Designing a minibinder against a Promicromonospora sukumoe transglycosylase-like protein

The target, a transglycosylase-like protein with an SLT domain: MATFLLTVLLFGPVTAPITYALSAPSTGAADETGQDPDRADSRDGDRDRRDRSAGHGRDRADRSSNRATVQHLPTGLTAKTVDGIPVSLDRNQLRHAATIISVGSRTKGVGRDGIVVALMASLTESHLQMLANPGAYPASVKHPHDGVGQDFDSLGLFQMRPASGWGSVKELMQPEYQAAAFFGGPNGPNNGSPRGLLDIDGWKNLHKGAAAQAVEVSAYPYRYAQYKPVALAILDQLTPARGR

The 94-residue starting binder: MLTLEDAKEVVREAFADFPDEAEAYLAELDAAEDLDIEIEEARLPYGGRLVPGRLYIIRYRVAGRRRKLALQVIEGKVLPANPAHREALEARAA

The predicted pose of the binder on its target:
């Protein structure tokens, strides 16, 4: 079929066979004490932009804002999976969640549902940790990271593989890049190949775990649904209703 | 500094068994602007293990759109990034 040849050349829609079935179960590889006890202390005040996007000017600000904003990061958060397994997140993991929320909030078409899907994916894949992979990419540890993984050549919050076209090592060691790549879409960094969430037709009609699996193409498609309550708790904590 | 001809050579090799894809990429590269080739030393998945290799990231712009093509050099072979091509090559070798 000529159509599948064009798709391969563009790294476009999923008309090619299974492409990432070997995105191995990173949860098994990094979940015991995969939290790096020392990674949270390396940064502060990393947001410094003049905020040109604040064109609203607080002088004319609406009394109610429909756009959630990320607040000050708490020291930690504990929530339970669907099966009651406690998940504890420290300030650094919540900083990564805040990055995912921020990128999702400014990406047209993502909405709250897309942010929940991304949080579920990153919780499942890395426990919201920027994982280097020195076994595959020795240079990966020269970038800011929260720990190391060894699942194929996967890097970062979503365990994305440079060898599958997700980005360079430098790009994938940046939390904002990984979030943008996960969401994908016409303004995403990978032009739909690999597919991000917005590149999956009908993703809003999928259960959120299935949507995460459609992006991640993992060997364990049922893991993502477990983290939905944790993702919701993160959103509630980091984006409280304004003025109430 | 790697050149347009270097990019085309790795594309020809990576897609030697997929000539329609090779031809389309080569045509796109002939019209490309802002070509950049990044090489990363790596150990890449192959046959169930990590083996020495290199990752090539070829970036360019064509008709105002940005493109990014990832290729792997493993065991003296240049391979496409898309796992479906890897599976097709393995099935042919079996």
């Amino acid at each position: 079929m000529a159509t599948f040849l064009l798709t391969v050349l563009l790294f476009g829609p999923v008309t090619a066979p299974i492409t990432y079935a070997l995105s191995a179960p990173s949860t098994g590889a990094a979940d015991e004490t995969g939290q790096d006890p020392d990674r949270a202390d390396s940064r502060d005040g990393d947001r410094d932009r003049r905020d040109r996007s604040a064109g609203h000017g607080r002088d004319r600000a609406d009394r109610s804002s429909n756009r959630a904003t990320v607040q000050h990061l708490p020291t930690g958060l504990t929530a339970k999976t669907v099966d009651g397994i406690p998940v504890s997140l420290d300030r650094n993991q919540l900083r990564h969640a805040a990055t995912i929320i921020s990128v999702g909030s400014r990406t047209k078409g993502v909405g709250r549902d897309g942010i929940v899907v991304a949080l579920m994916a990153s919780l499942t894949e890395s426990h919201l940790q920027m994982l280097a992979n020195p076994g595959a990419y020795p240079a990966s540890v020269k970038h800011p990271h929260d720990g190391v993984g060894q699942d194929f050549d996967s890097l970062g919050l979503f365990q994305m593989r440079p060898a599958s076209g997700w980005g360079s090592v430098k790009e994938l060691m940046q939390p904002e890049y990984q979030a943008a790549a996960f969401f994908g879409g016409p303004n995403g960094p990978n032009n739909g190949s690999p597919r991000g969430l917005l590149d999956i037709d009908g993703w809003k009609n999928l259960h959120k775990g299935a949507a995460a699996q459609a992006v991640e193409v993992s060997a364990y498609p049922y893991r993502y649904a477990q983290y939905k309550p944790v993702a919701l708790a993160i959103l509630d904590q980091l984006t409280p209703a304004r003025g109430r | 500094m790697l050149t347009l001809e270097d990019a085309k050579e790795v594309v020809r090799e990576a897609f030697a068994d997929f000539p329609d894809e090779a031809e389309a990429y080569l045509a796109e590269l002939d019209a490309a602007e802002d070509l950049d080739i990044e090489i990363e030393e790596a150990r890449l998945p192959y046959g169930g293990r990590l083996v020495p290799g290199r990752l090539y990231i070829i970036r360019y712009r064509v008709a105002g759109r940005r493109r990014k093509l990832a290729l792997q050099v493993i065991e003296g072979k240049v391979l496409p990034a898309n796992p479906a091509h890897r599976e097709a090559l393995e099935a042919r070798a079996a």

The site combined a hydrophobic helix near the target's N-terminus, loops bearing Tyr137, Phe152 and Pro162 through Ser168, and a polar patch around Glu171. Every structure and binding effect described here was predicted by computer, not measured. In each step, the swapped residues belong to the binder, and the residues they touch belong to the target.

1. Ile57Arg/Lys68Leu/Pro83Phe changed residues that had rested on Ser168, formed a salt bridge with Glu171, and touched Tyr20, respectively. The variant ranked far lower than the start and had no reliable pose. Leucine can supply neither that salt bridge nor lysine's hydrogen bonds to Tyr177 and Asn190, one possible cause.

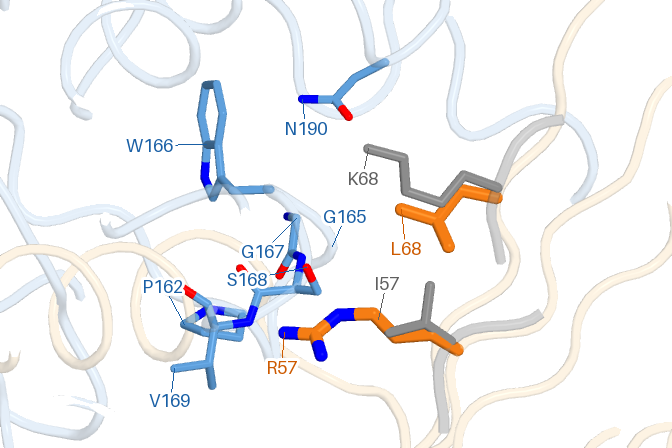
Lys68Leu and Ile57Arg overlaid on the earlier pose near target Ser168 and Asn190, with old side chains gray, new ones orange and target residues blue. The close-ups each come from a single predicted structure, whose polar contacts are dashed; the discussion ignores those that don't recur across predictions.

2. Ala42Val/Ala81Phe enlarged two alanines, one against Tyr137 and one grazing Ala163, Ser164 and Gly165. A large predicted loss followed. The binder could not be placed with confidence, perhaps because the added bulk crowded these loops.

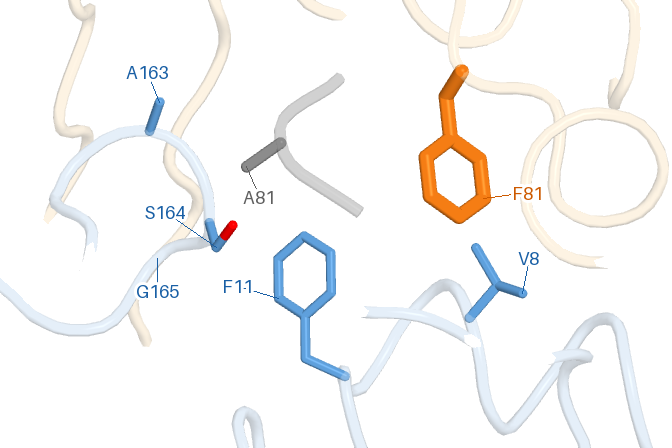
Ala81Phe overlaid on the earlier pose near target Ala163, Ser164 and Gly165.

3. In Leu44Ala/Arg67Met/Ala81Ser, the leucine had lain against Tyr137, while the other two had only brushed the target. This variant was predicted to bind much more weakly. It sat differently, and Ala44 made no lasting contact, suggesting that a methyl group was too short to cover the tyrosine ring.

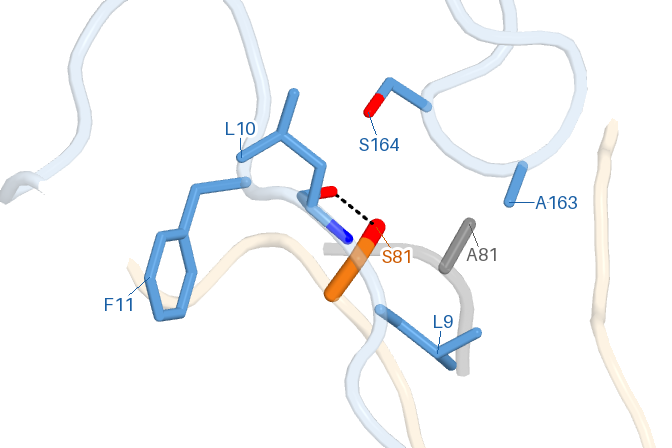
Ala81Ser near target Leu9, Ala163 and Ser164, with the old binder overlaid on the new pose.

4. Leu69Val/Ala81Phe altered a leucine with no stable target contact and the alanine beside Ala163 through Gly165. The pair was predicted to diminish binding. Phe81 settled against Ser164 and Gly165, but the pose shifted. An aromatic ring may suit this small, polar stretch poorly.

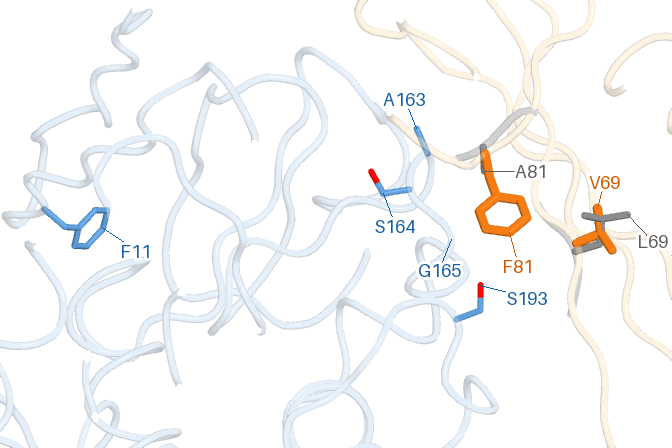
Ala81Phe and Leu69Val, with target Ala163, Ser164 and Gly165.

5. Glu41Val/Leu44Gly/Arg67Glu replaced the leucine on Tyr137 and two residues that skimmed Tyr137, Pro138 and Asn191. The design ranked far lower. Gly44 had no side chain to offer, and binder Gln72 lost its hydrogen bond to the target's Ala163 backbone as the pose moved. Both losses probably mattered.

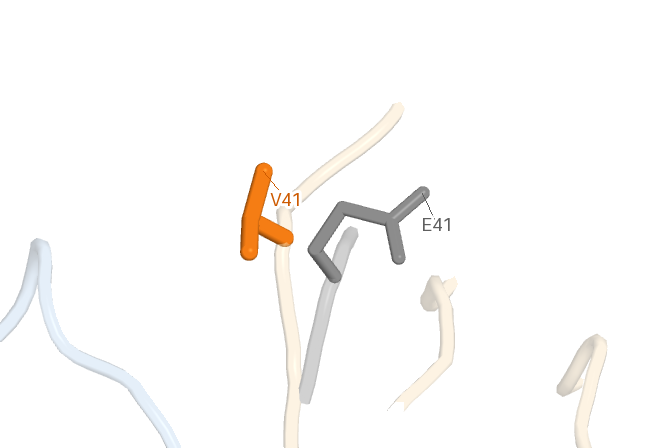
Glu41Val, with no target residue close enough to draw.

6. Tyr56Leu/Ala70Ser/Ala81Ser changed a tyrosine without steady target contact and two alanines at the edge of the loop around Gly165. The result was a predicted gain, and this became the best design so far. In a different pose, Ser81 lay against Ser164 and hydrogen-bonded to the Ala163 backbone. A small hydroxyl plausibly suits exposed backbone, though the three swaps were not separated.

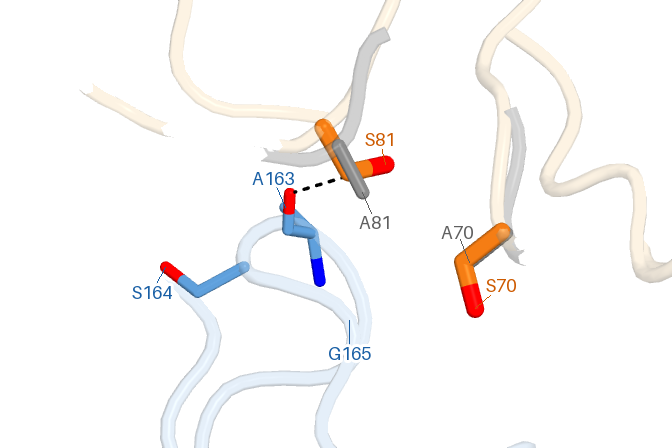
Ala81Ser and Ala70Ser near target Ala163 through Gly165, with the old binder overlaid on the new pose.

7. Glu38Tyr/Gly76Trp put aromatic rings in place of a glutamate grazing Ser168 and a loop glycine with no regular partner. Predicted binding fell sharply relative to step 6. No dependable pose emerged to explain why, although replacing glycine can strain a turn.

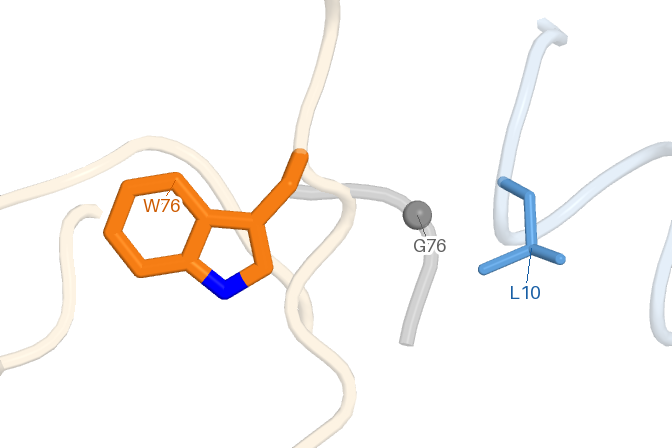
Gly76Trp overlaid on the earlier pose near target Leu10.

8. Glu13Arg/Ile39Val involved a glutamate that just reached Leu6 and an isoleucine resting on Leu9. The variant was predicted to bind more tightly and became the best design so far. Val39 kept Leu9, Arg13 lay against Leu10, and binder Asp6 met target Thr3 in a shifted pose. The binder may have fitted the hydrophobic helix more closely.

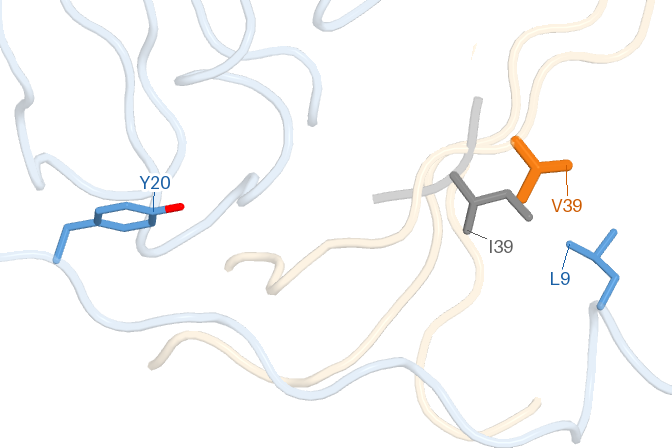
Ile39Val, with target Leu9 and Tyr20.

9. Ile57Phe/Asn82Asp changed the residue on Ser168 and an asparagine by then hydrogen-bonded to Ser193. It ranked lower than step 8. Both contacts survived and Phe57 also reached Gly167, but binder Leu44 slid from target Tyr137 to Ala163. The new contacts apparently did not make up for that displacement.

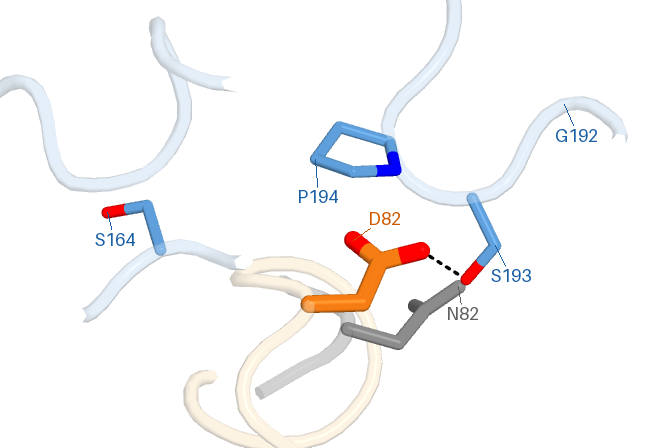
Asn82Asp, with target Ser164, Gly192, Ser193 and Pro194.

10. Pro45Ser/Leu55Phe replaced a proline against Phe152 and Asp153 and a leucine touching Tyr137 and Pro162. Much weaker binding was predicted, with no trustworthy pose. Serine lacks proline's rigid, nonpolar ring, and phenylalanine may have been too large for the leucine's space.

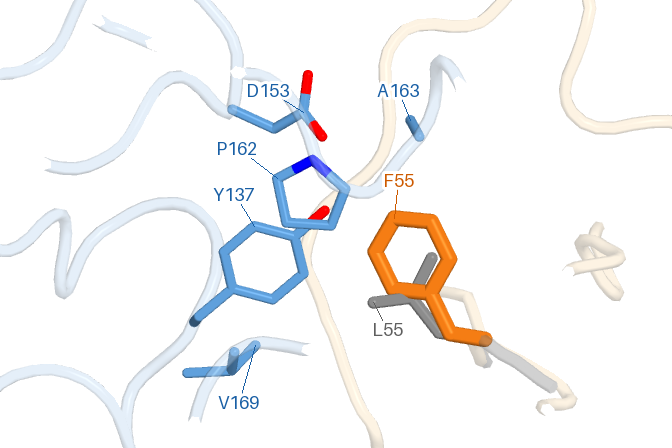
Leu55Phe overlaid on the earlier pose near target Tyr137 and Pro162.

11. Ala42Met/Leu44Gln changed two residues that both leaned on Tyr137. The predicted loss was large. Met42 stayed on the ring, but Gln44 only grazed Ala163, and binder Leu50 lost target Ala136. A polar amide was probably a poor substitute in this hydrophobic cluster.

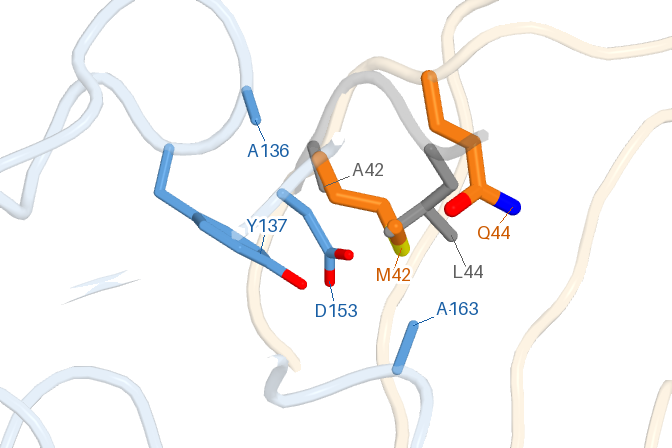
Ala42Met and Leu44Gln near target Ala136, Tyr137 and Ala163, with the old binder overlaid on the new pose.

12. Leu44Arg/Leu55Ala exchanged both leucines on Tyr137, the second of which also touched Pro162. This design ranked far lower and could not be positioned reliably. Adding a charge while removing nonpolar surface likely disrupted the cluster.

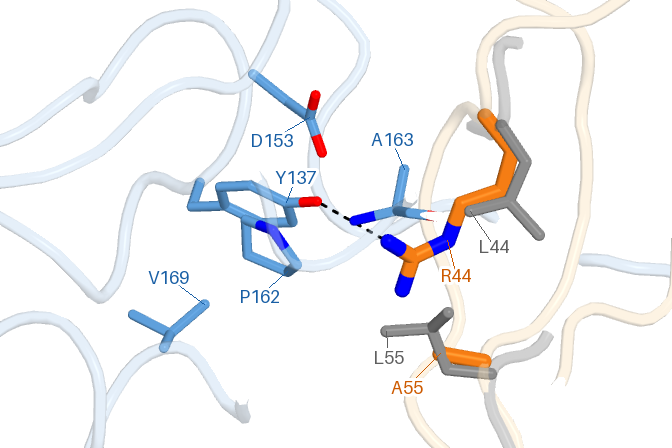
Leu44Arg and Leu55Ala, with target Tyr137, Asp153 and Pro162.

13. Leu44Val/Gly48Ala shortened the leucine on Tyr137 and added a methyl to a glycine without lasting target contact. Together they were predicted to diminish binding greatly. Val44 held no steady contact, and Ala48 scarcely reached Phe152. Valine is hydrophobic too, so reach and shape seemed to matter as well.

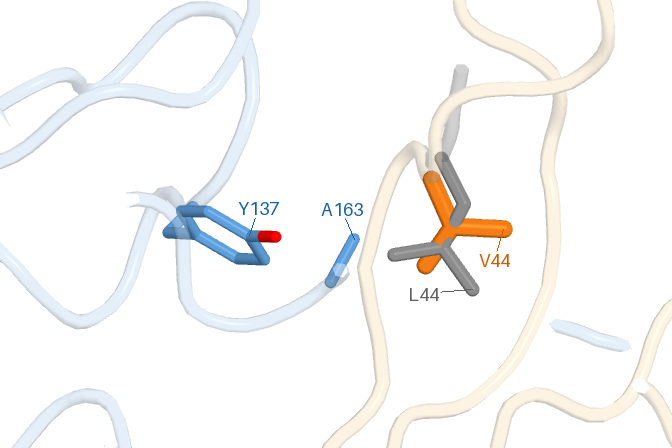
Leu44Val, with target Tyr137 and Ala163.

14. Arg13Glu/Leu56Tyr reversed two earlier swaps, at residues then touching Leu10 and Leu9. Predicted binding was essentially unchanged, and the step 8 design was kept. Neither restored residue held a contact, and binder Arg54 lost its hydrogen bonds to target Val8 and Leu9. The contacts do not explain the tie, but it suggests the earlier gains owed more to Val39, Ser70 or Ser81.

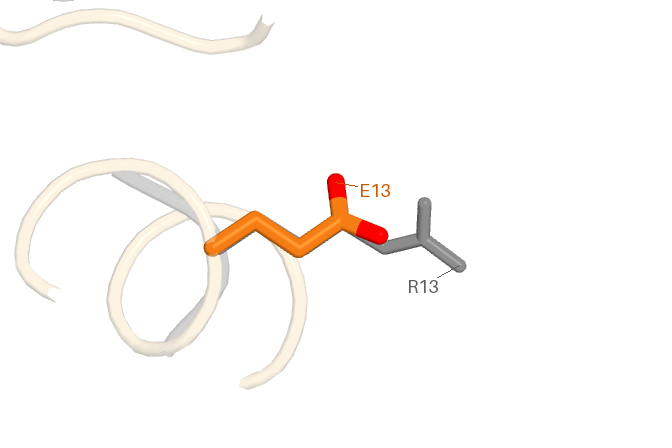
Arg13Glu, with the old binder overlaid on the new pose and no target residue close enough to draw.

15. Glu38Ser/Leu44Val trimmed the glutamate near Ser168 and the leucine on Tyr137. A steep predicted loss resulted, and the pose was uncertain. Sharing Val44 with step 13 made that residue the likelier cause, without isolating it.

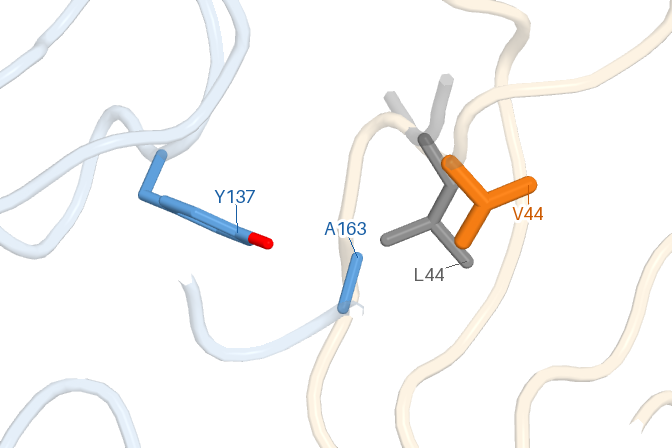
Leu44Val overlaid on the earlier pose near target Tyr137 and Ala163.

16. Glu38Gln/Leu55Ala neutralized the glutamate near Ser168 and shrank the leucine on Tyr137 and Pro162. The variant was predicted to bind far more weakly, with no convincing pose. Alanine may have left a cavity, although every variant altering Glu38 also fared badly.

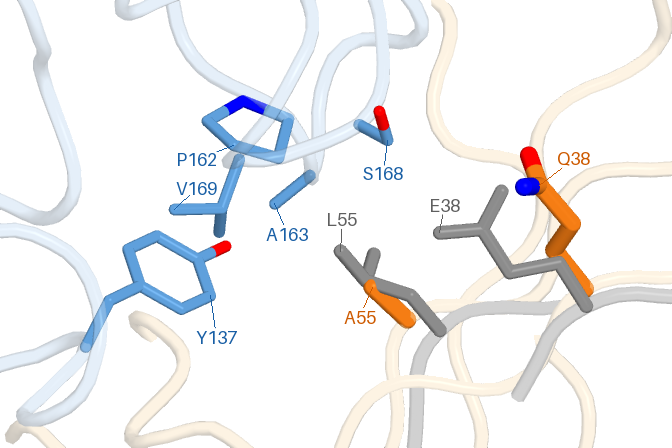
Leu55Ala and Glu38Gln overlaid on the earlier pose near target Tyr137, Pro162 and Ser168.

17. In Arg54Leu/Ile57Phe/Ser81Ala, the arginine had hydrogen-bonded to the backbone of Val8, Leu9, Gly12 and Pro13, while the other two had touched Ser168 and Ser164. The design ranked far lower. Leu54 met Ala2, Leu5 and Leu6 instead, Ala81 barely reached its loop, and binder Leu44 again left target Tyr137. Arginine can cap exposed carbonyls at a helix end, and losing that cap probably contributed.

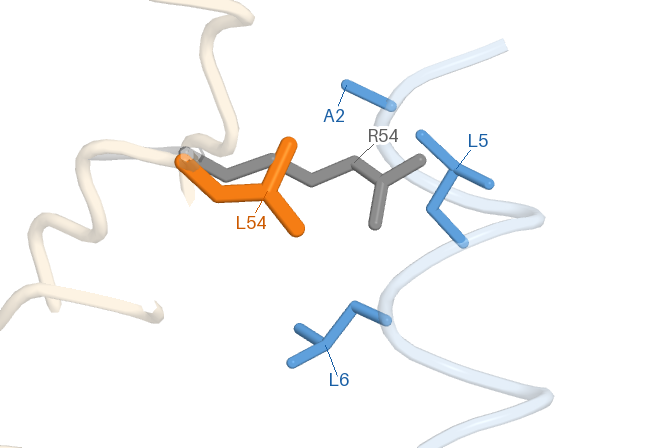
Arg54Leu near target Ala2, Leu5 and Leu6, with the old binder overlaid on the new pose.

The overall best came from step 8 and carried Glu13Arg/Ile39Val/Tyr56Leu/Ala70Ser/Ala81Ser. It was predicted to bind much more tightly than the start, with a confidently modelled interface.

Its sequence: MLTLEDAKEVVRRAFADFPDEAEAYLAELDAAEDLDIEVEEARLPYGGRLVPGRLLIIRYRVAGRRRKLSLQVIEGKVLPSNPAHREALEARAA

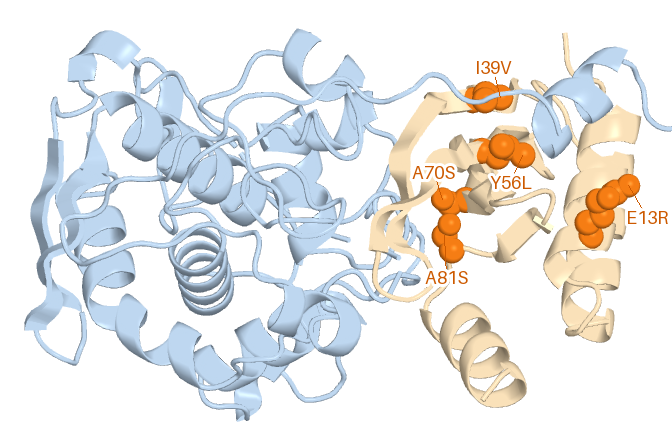
The final complex, with the target pale blue, the binder pale orange and side chains that differ from the start as orange spheres.

The predictions favor a close-fitting nonpolar cluster around target Tyr137, Phe152 and Pro162, made from binder Ala42, Leu44, Pro45, Leu50 and Leu55. Leu44 had the most support: every variant replacing it ranked far lower, though always alongside other swaps. At the target's N-terminal helix, they favor aliphatic binder residues such as Val39 and Val73 on Leu9, with binder Arg54 bonding to the backbone at the helix end.

Elsewhere, the favored design paired binder Arg59 and Lys68 with target Glu171, and set small polar residues, binder Ser70 and Ser81, beside the target's Ala163 to Gly165 loop. Binder positions 13 and 56 appeared tolerant. The predictions argue against shrinking or adding polarity to the binder's central leucines, stripping the charge from Arg54 or Lys68, and placing bulky aromatics at positions 55, 57 or 81.